Client: A tyrosine on one of the target's helices meets two helices of my 70-residue minibinder. What does the site around it want?

The target is a DUF2284 domain-containing protein from the TACK group: MTSPIDDIASYALKRGAMIAKIISPRDLIIEERVVFKCLNCPDYNNNWSCPPHTPPVSAFKKMIREYKYALVMVFKSSMNPSLLSDYEEMKKIWGRDKKKAFNISLDVERYAFNKGFPFAYLFRPGSCNICPKCDMSKGCRHQLLLRYPLCAAGINIVKTLKKIGVSLSFPPKNPLLVSILLID

The starting binder is: DELMELMYDDGDYVLAYLASERLEVIMRENPGTEEYREARRKYRRLKRFIRRKEAEFEALAAFIRAMEAQ

This is the structural model for those sequences.
Amino acid sequence: MTSPIDDIASYALKRGAMIAKIISPRDLIIEERVVFKCLNCPDYNNNWSCPPHTPPVSAFKKMIREYKYALVMVFKSSMNPSLLSDYEEMKKIWGRDKKKAFNISLDVERYAFNKGFPFAYLFRPGSCNICPKCDMSKGCRHQLLLRYPLCAAGINIVKTLKKIGVSLSFPPKNPLLVSILLID
Amino acid sequence: DELMELMYDDGDYVLAYLASERLEVIMRENPGTEEYREARRKYRRLKRFIRRKEAEFEALAAFIRAMEAQ
């Protein structure tokens, strides 16, 4: 007989996550400096999921502490870097992979809701790309689907994955997409 | 260690880096060809972008270290 939390992790693997690992939210390494990288990102002030439209890191820290579990999901990109030399084509593939990983992650969030966790909350893999371009003058067109990426919450992906025993290569053999579902 | 963070946090950077590595292989395997010359042009553009991203990251890291020393 498995716990509901273990069942949710198993579901994520069935849906296509390469890794689905339950950790304590205290194992998330959160650093203010992570968000500073956003100042040079094209999405800065051009994406509702990105700064400056995000809660402060301190607010995310407080929110995260209210949860008992975090499910770390890792997804493998569909691209084969050994066959690709076109940066623009790689960006298109990455965008599709990001959408797929987000949709799977949202389905897992819904599954957690249905298993009795109505406050389950997803940090999405990378910045939002639901729309081709955000309308910064009128608000998000899909507010019910708005989720913040790990970096906006100040989550250091490298340190967190290392702490929980996920092996990382330098350089990565394939790019990875990571999402985190908070479950209380 | 800090480049590892850039690799895993910045999709534009990691994709450019991986593309540049593939272009190096193409150049190595196709000397003296039009394929080599095209790969070299693309490689040079990507390396300029990569170096700029690395310089921006280094500047940020230096700024953070200065703030932590206060």
């Amino acid at each position: 007989m498995t716990s509901p939390i273990d069942d949710i992790a198993s579901y994520a693997l069935k849906r296509g996550a390469m890794i689905a690992k339950i950790i304590s939210p205290r194992d998330l390494i959160i650093e203010e400096r992570v968000v500073f990288k956003c100042l040079n990102c094209p999405d800065y002030n051009n994406n509702w999921s990105c700064p400056p439209h995000t809660p402060p890191v301190s607010a995310f820290k407080k929110m995260i502490r209210e949860y008992k579990y975090a499910l770390v999901m890792v997804f493998k990109s569909s691209m084969n870097p050994s066959l690709l030399s076109d940066y623009e084509e790689m960006k298109k593939i990455w965008g599709r992979d990001k959408k797929k990983a987000f949709n799977i992650s949202l389905d897992v969030e819904r599954y957690a809701f249905n298993k009795g966790f109505p406050f389950a909350y997803l940090f999405r893999p990378g910045s939002c790309n639901i729309c081709p371009k955000c309308d910064m003058s009128k608000g998000c067109r899909h507010q019910l689907l708005l989720r913040y990426p790990l970096c906006a919450a100040g989550i250091n992906i490298v340190k967190t994955l290392k702490k929980i025993g996920v092996s990382l290569s330098f350089p990565p053999k394939n790019p990875l997409l990571v999402s985190i579902l908070l479950i209380d | 260690d800090e480049l590892m963070e850039l690799m895993y946090d910045d999709g534009d950077y990691v994709l450019a880096y991986l593309a540049s590595e593939r272009l190096e292989v193409i150049m190595r395997e196709n000397p003296g060809t039009e394929e080599y010359r095209e790969a070299r042009r693309k490689y040079r553009r990507l390396k300029r972008f990569i170096r700029r991203k690395e310089a921006e990251f280094e500047a940020l890291a230096a700024f953070i270290r200065a703030m932590e020393a206060q």

Consultant: That is the target's Y87, touched by binder helices 2 and 3. Helix 1 lies against target V158 and F170, and helix 3 also reaches target F36 and K37. All structures and binding outcomes here come from computation, not measurement. Each step is compared with the reference, the best design so far.

Client: The first step makes G11M and I26E in helix 2. G11 only grazes the target's W94, and I26 its S85. What happens?

Consultant: Predicted affinity is higher, and both replacements enter the reference. M11 lies against W94, while E26 hydrogen-bonds to S85. Methionine plausibly suits the aromatic surface and glutamate the hydroxyl, but their contributions cannot be separated.

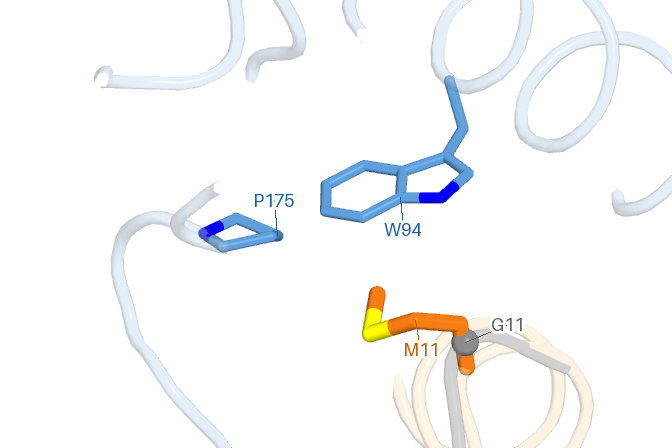
G11M beside target W94 and P175, with the old side chain gray, the new one orange and target residues blue. Each close-up shows one of several predicted models, with close polar atoms joined by dashes; some don't hold up in repeat predictions, and the text doesn't count them.

Client: What about D12L with L60R? D12's backbone hydrogen-bonds to target Y87, and L60, in helix 3, rests on target F36 and K37.

Consultant: Predicted binding is greatly reduced, so the reference stands. No reliable bound arrangement emerges. Arginine might be repelled by K37, or losing aspartate might unsettle the start of helix 2.

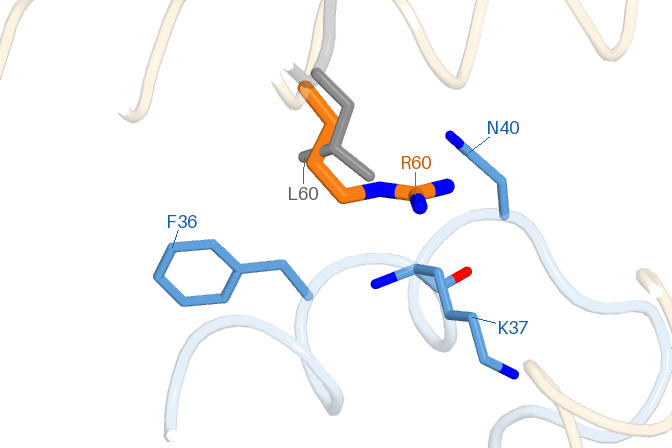
L60R near target F36, K37 and N40, with the variant laid onto the reference's pose.

Client: And F63L, where helix 3 meets the target's F36?

Consultant: Predicted binding is essentially unchanged, and F63 stays. Leucine still touches F36, and binder M67 joins it, suggesting that this contact does not require an aromatic ring.

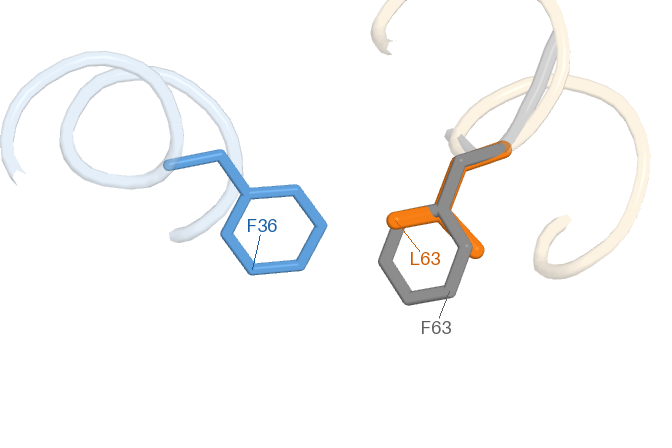
F63L beside target F36.

Client: L46F and F49M come together in helix 3. L46 sits against target Y87, which F49 scarcely reaches.

Consultant: The pair is predicted to weaken binding sharply and is dropped. Both new residues touch Y87, but binder A16 loses it, and binder L15 loses target W94. Binder D12 now bonds to Y87 through its side chain instead of its backbone. The packing around the tyrosine appears easily disturbed.

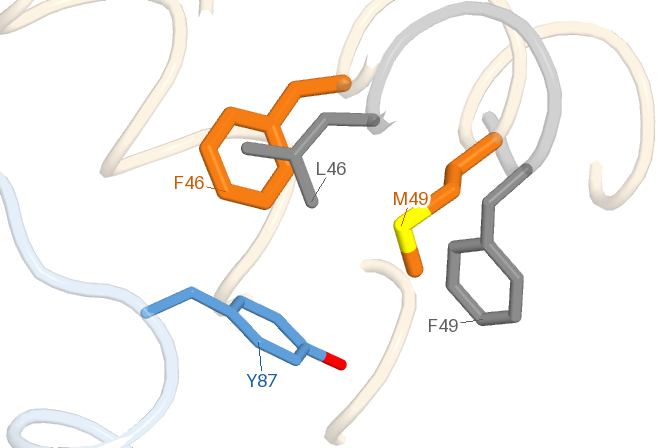
L46F and F49M around target Y87.

Client: How do M11R and V14Y fare? In helix 2, M11 contacts the target's W94 and V14 its P172.

Consultant: Predicted affinity is much lower, so neither is kept. R11 still touches W94, and Y14 contacts target P172 and P175, hydrogen-bonding to the P172 backbone. However, binder Y13 and Y17 lose target F170, and binder L18 loses target P171. The local gains may come at the cost of displacing the helix.

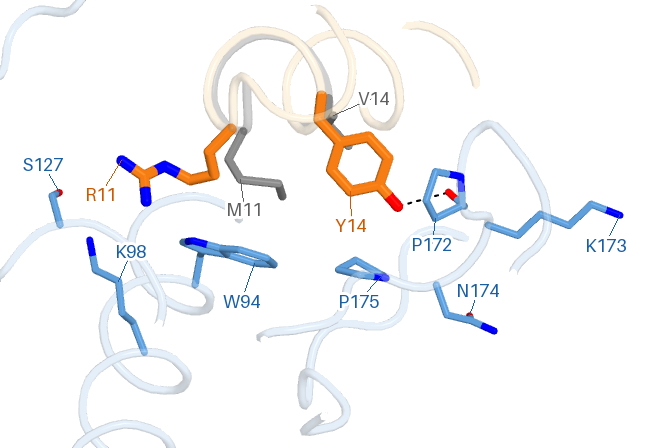
V14Y and M11R with target residues including W94, P172 and P175.

Client: Next are E5A and E26R. E5, in helix 1, forms a salt bridge with the target's R33, hydrogen-bonds to its N156 and touches its V158 and K159, though near its like-charged E31. E26 bonds to target S85.

Consultant: Predicted binding is reduced, and both glutamates stay. R26 keeps a bond to S85, while A5 only brushes N156 and V158. Losing E5's polar partners is a likely cost, although this step does not isolate it.

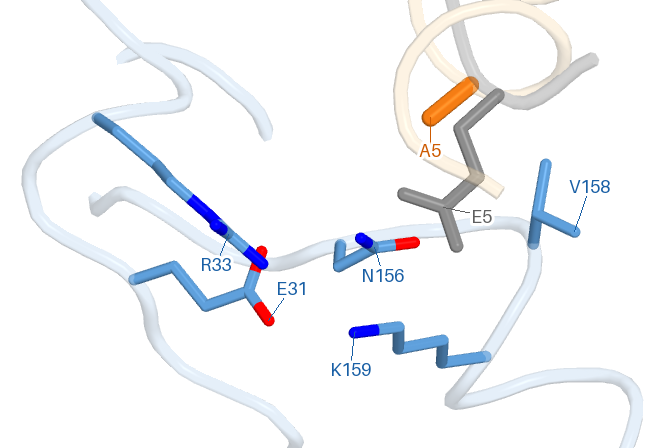
E5A among target E31, R33, N156, V158 and K159.

Client: What does A16W do? That helix 2 alanine lies against target Y87.

Consultant: It is predicted to weaken binding and is set aside. Tryptophan touches Y87 too, but binder D12 trades its backbone bond for a side-chain one, and binder L15 leaves target W94. The space probably suits something smaller.

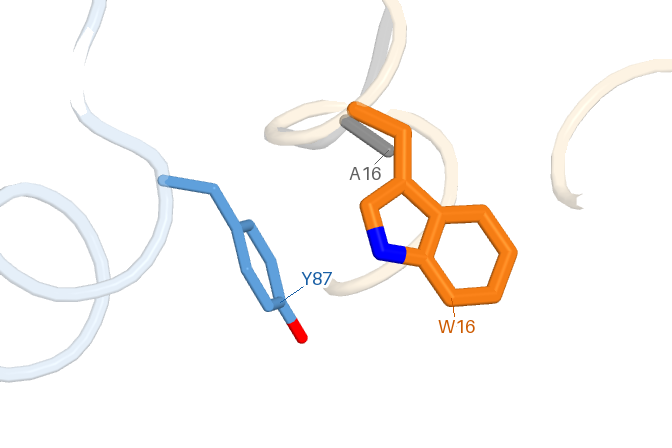
A16W beside target Y87.

Client: And Y8M in helix 1? The tyrosine touches the target's V158, L168 and P172.

Consultant: Predicted binding is about the same, so Y8 remains. Methionine keeps V158 and L168 and exchanges P172 for target S169 and F170, while binder L18 loses target P171. The gains and losses seem to balance.

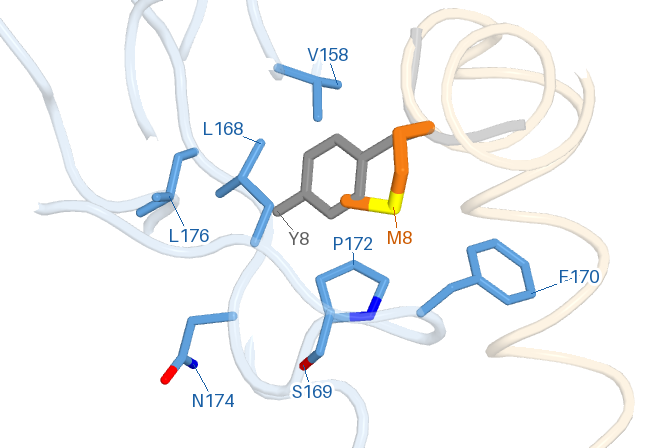
Y8M with target residues including V158, L168, S169, F170 and P172.

Client: Another step pairs A19I with L46A. A19, in helix 2, nestles against target S85, Y87 and M90, and L46 also touches Y87.

Consultant: Predicted affinity is far lower, and the reference holds. I19 contacts target S85, D86 and M90 but not Y87, and A46 has no stable partner. Binder A16 also loses Y87, and binder L15 loses target W94. Adding bulk at one position while removing it at the other probably dismantles the tyrosine's seat.

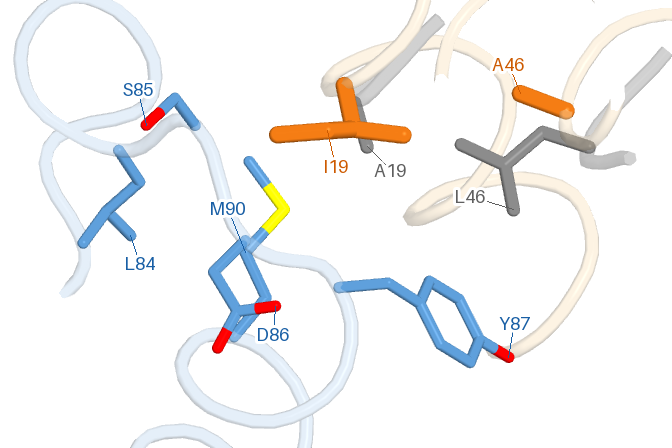
A19I and L46A near target L84, S85, D86, Y87 and M90.

Client: What about L15R? This helix 2 leucine sits among the target's M79, Y87, M90, K91 and W94.

Consultant: Predicted binding is severely reduced, so leucine stays. The variant cannot be placed on the target with confidence. A largely hydrophobic pocket, bordered by a lysine, is presumably a poor home for a positive charge.

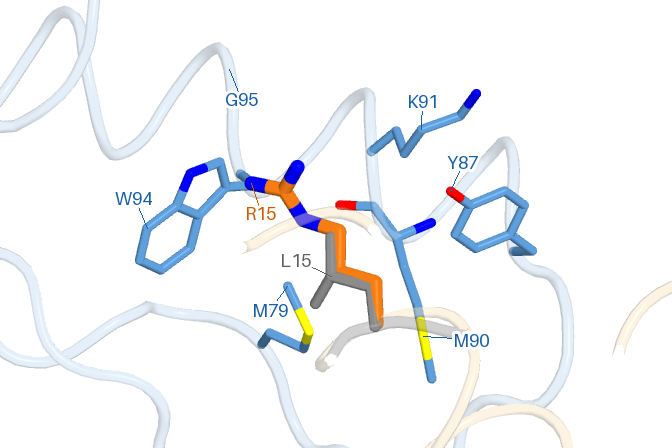
L15R overlaid on the reference's pose, with target residues including M79, Y87, M90, K91 and W94.

Client: A16K puts lysine in place of the alanine touching target Y87. How does that compare?

Consultant: Predicted affinity is lower than the reference's, and it is not adopted. K16 touches Y87, but binder D12 again switches its bond. Binder L18 shifts from target P171 to M90, and binder A19 loses target S85. Even a flexible side chain seems to crowd this spot.

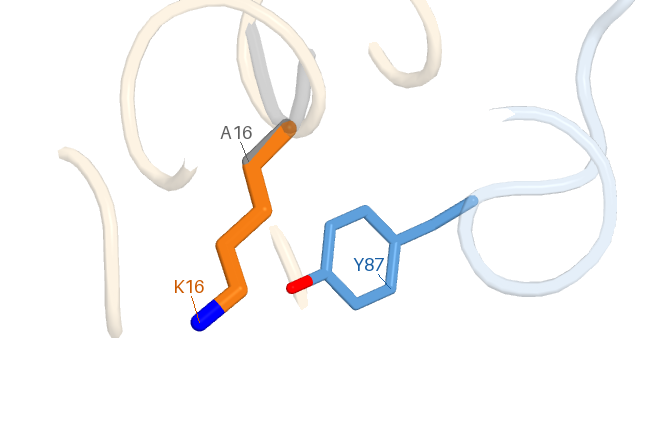
A16K beside target Y87.

Client: And V14N, at the valine resting on target P172?

Consultant: This replacement is predicted to weaken binding, so V14 remains. Asparagine keeps P172 and binder M4 gains target V158, but binder E2, D9 and Y17 lose contacts with target R33, K37 and F170, respectively. A proline ring likely prefers a nonpolar neighbor to an amide.

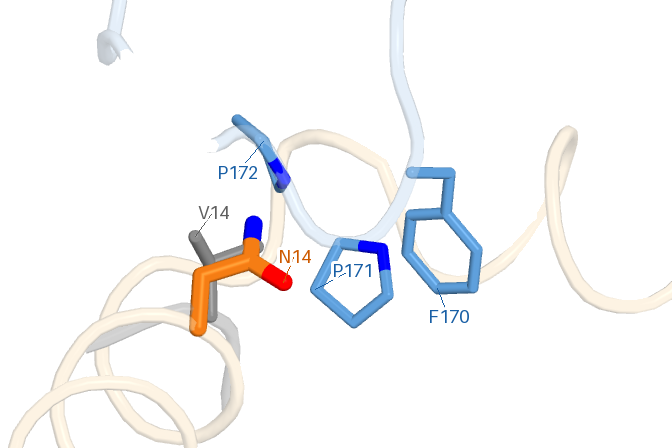
V14N near target F170, P171 and P172.

Client: What follows from A16E with I64V? A16 touches the target's Y87, and I64, in helix 3, its R33.

Consultant: Predicted binding is strongly reduced, and neither carries forward. E16 stays on Y87, and V64 contacts target F36 instead. Helix 1 seems to shift: its L6 gains target R33 and V34, while its E5 and M7 lose their interactions with target N156 and F170. Crowding at position 16 would fit earlier steps, but I64V may contribute.

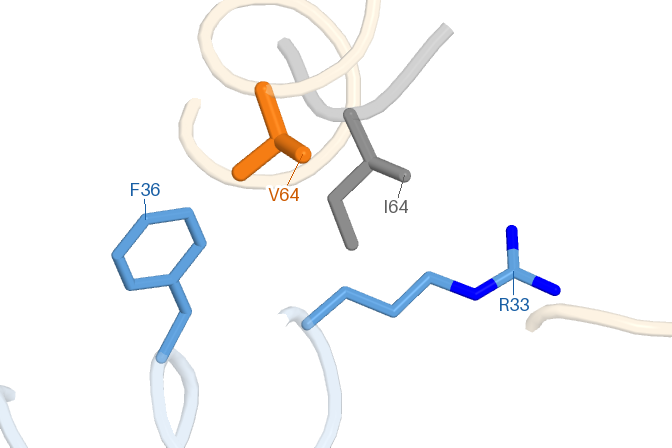
I64V beside target R33 and F36.

Client: Now E5M and L18I. E5 has its polar links to target R33 and N156, and L18, in helix 2, touches target P81 and P171.

Consultant: Predicted affinity is lower, leaving the reference as it is. M5 rests on target V34 and N156, and I18 on target P81, M90 and P172. As with alanine, position 5 loses its salt bridge and hydrogen bond, a plausible cost, though again a second replacement clouds the cause.

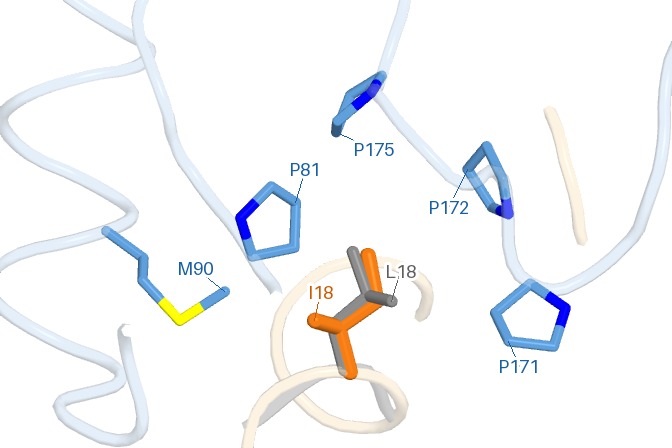
L18I among target P81, M90, P171, P172 and P175.

Client: How about A16F and E26H, where alanine meets target Y87 and glutamate bonds to target S85?

Consultant: Together they are predicted to weaken binding greatly, and both are discarded. There is no trustworthy pose to read contacts from. Phenylalanine may be too large for position 16, while histidine's part is unknown.

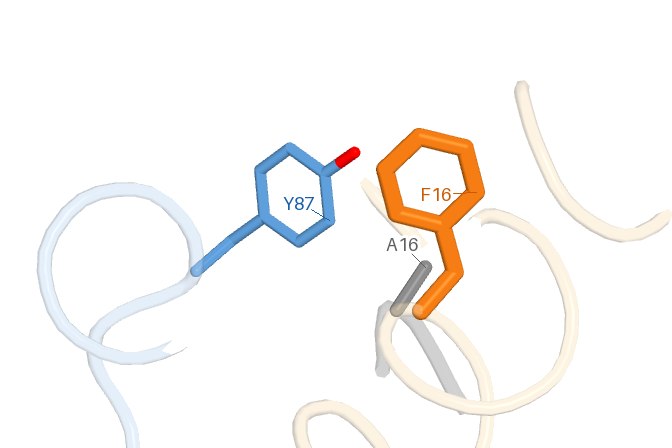
A16F beside target Y87, with the variant superimposed on the reference's pose.

Client: What does M4F do in helix 1? The methionine lies along the target's L168, S169 and F170.

Consultant: Predicted binding is improved, and this becomes the reference. Phenylalanine keeps those partners and adds target V158. Its broad, rigid ring probably covers this hydrophobic patch more fully.

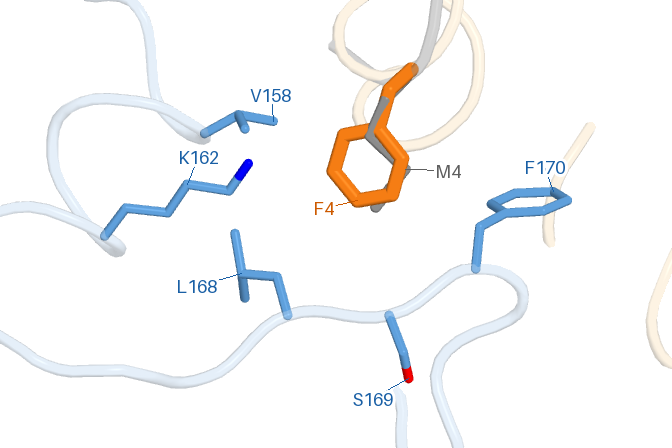
M4F among target V158, K162, L168, S169 and F170.

Client: Nearby come M7L and Y8W. M7 touches the target's F170, and Y8 its V158, L168 and P172.

Consultant: Against the new reference, predicted affinity is lower, so neither is retained. W8 contacts target V158, L168, F170 and L176 and hydrogen-bonds to the backbone of target S169. But L7 hardly reaches F170, binder F4 loses L168, and binder F63 loses target F36. Tryptophan may compete with F4 for room, or leucine may be too short.

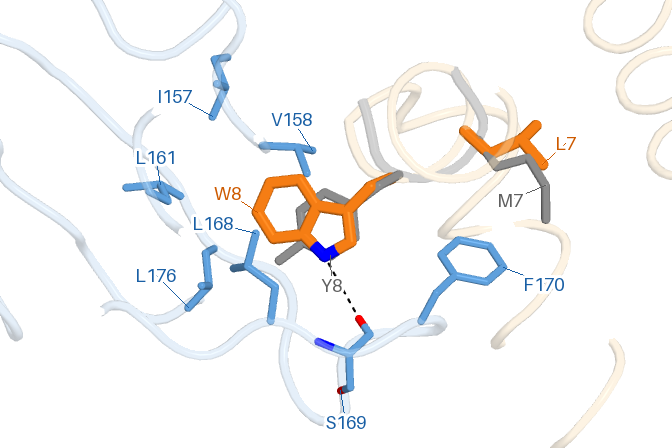
Y8W and M7L with target residues including V158, L168, S169, F170 and L176.

Client: And Y13V with L46Y? Y13, in helix 2, leans on target F170, and L46 on target Y87.

Consultant: Predicted binding is reduced, and the pair is left out. V13 has no lasting target contact. Y46 touches Y87 and hydrogen-bonds to its backbone, yet binder A19 loses Y87, binder L15 loses target W94, and binder D12 switches its bond. Either the missing ring at 13 or the disturbance around Y87 could be responsible.

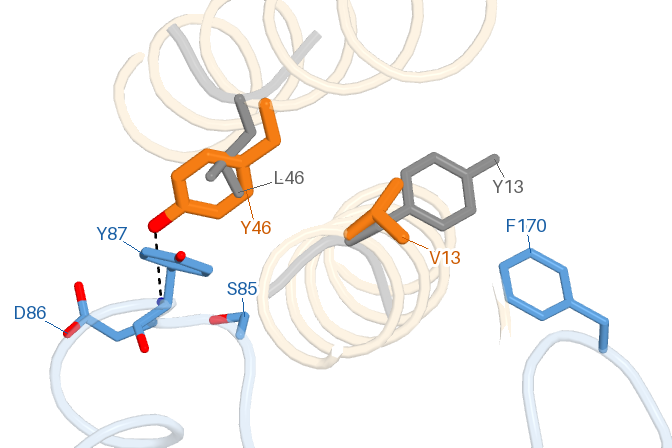
L46Y and Y13V with target S85, D86, Y87 and F170.

Client: Which design comes out best overall?

Consultant: The one carrying M4F, G11M and I26E. Its predicted affinity is much higher than the starting binder's, and its interface is modelled with confidence.

Its sequence is: DELFELMYDDMDYVLAYLASERLEVEMRENPGTEEYREARRKYRRLKRFIRRKEAEFEALAAFIRAMEAQ

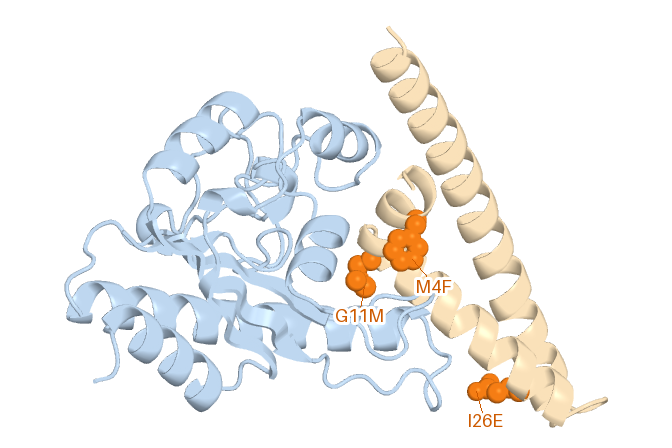
The whole final complex, with the target pale blue, the binder pale orange and side chains that differ from the start as orange spheres.

Client: So what does this target want from a binder?

Consultant: The predictions favor a close fit around target Y87: leucine at binder position 15 for the hydrophobic pocket, alanine at 16 and, judging from paired replacements, alanine at 19 and leucine at 46. Methionine at 11 against target W94 and glutamate at 26 by target S85 are favored as a pair.

Along the target's loop from L168 to P172, they favor phenylalanine at binder position 4 and a compact, nonpolar valine at 14, probably supported by binder M7 and Y13. Position 8 accepts tyrosine or methionine. Binder E5 appears worth keeping for target R33 and N156, as do hydrophobic residues at 60 and 63 for target F36.

They disfavor arginine at 15, anything bulky at 16, and new contacts that push neighboring binder residues off the target.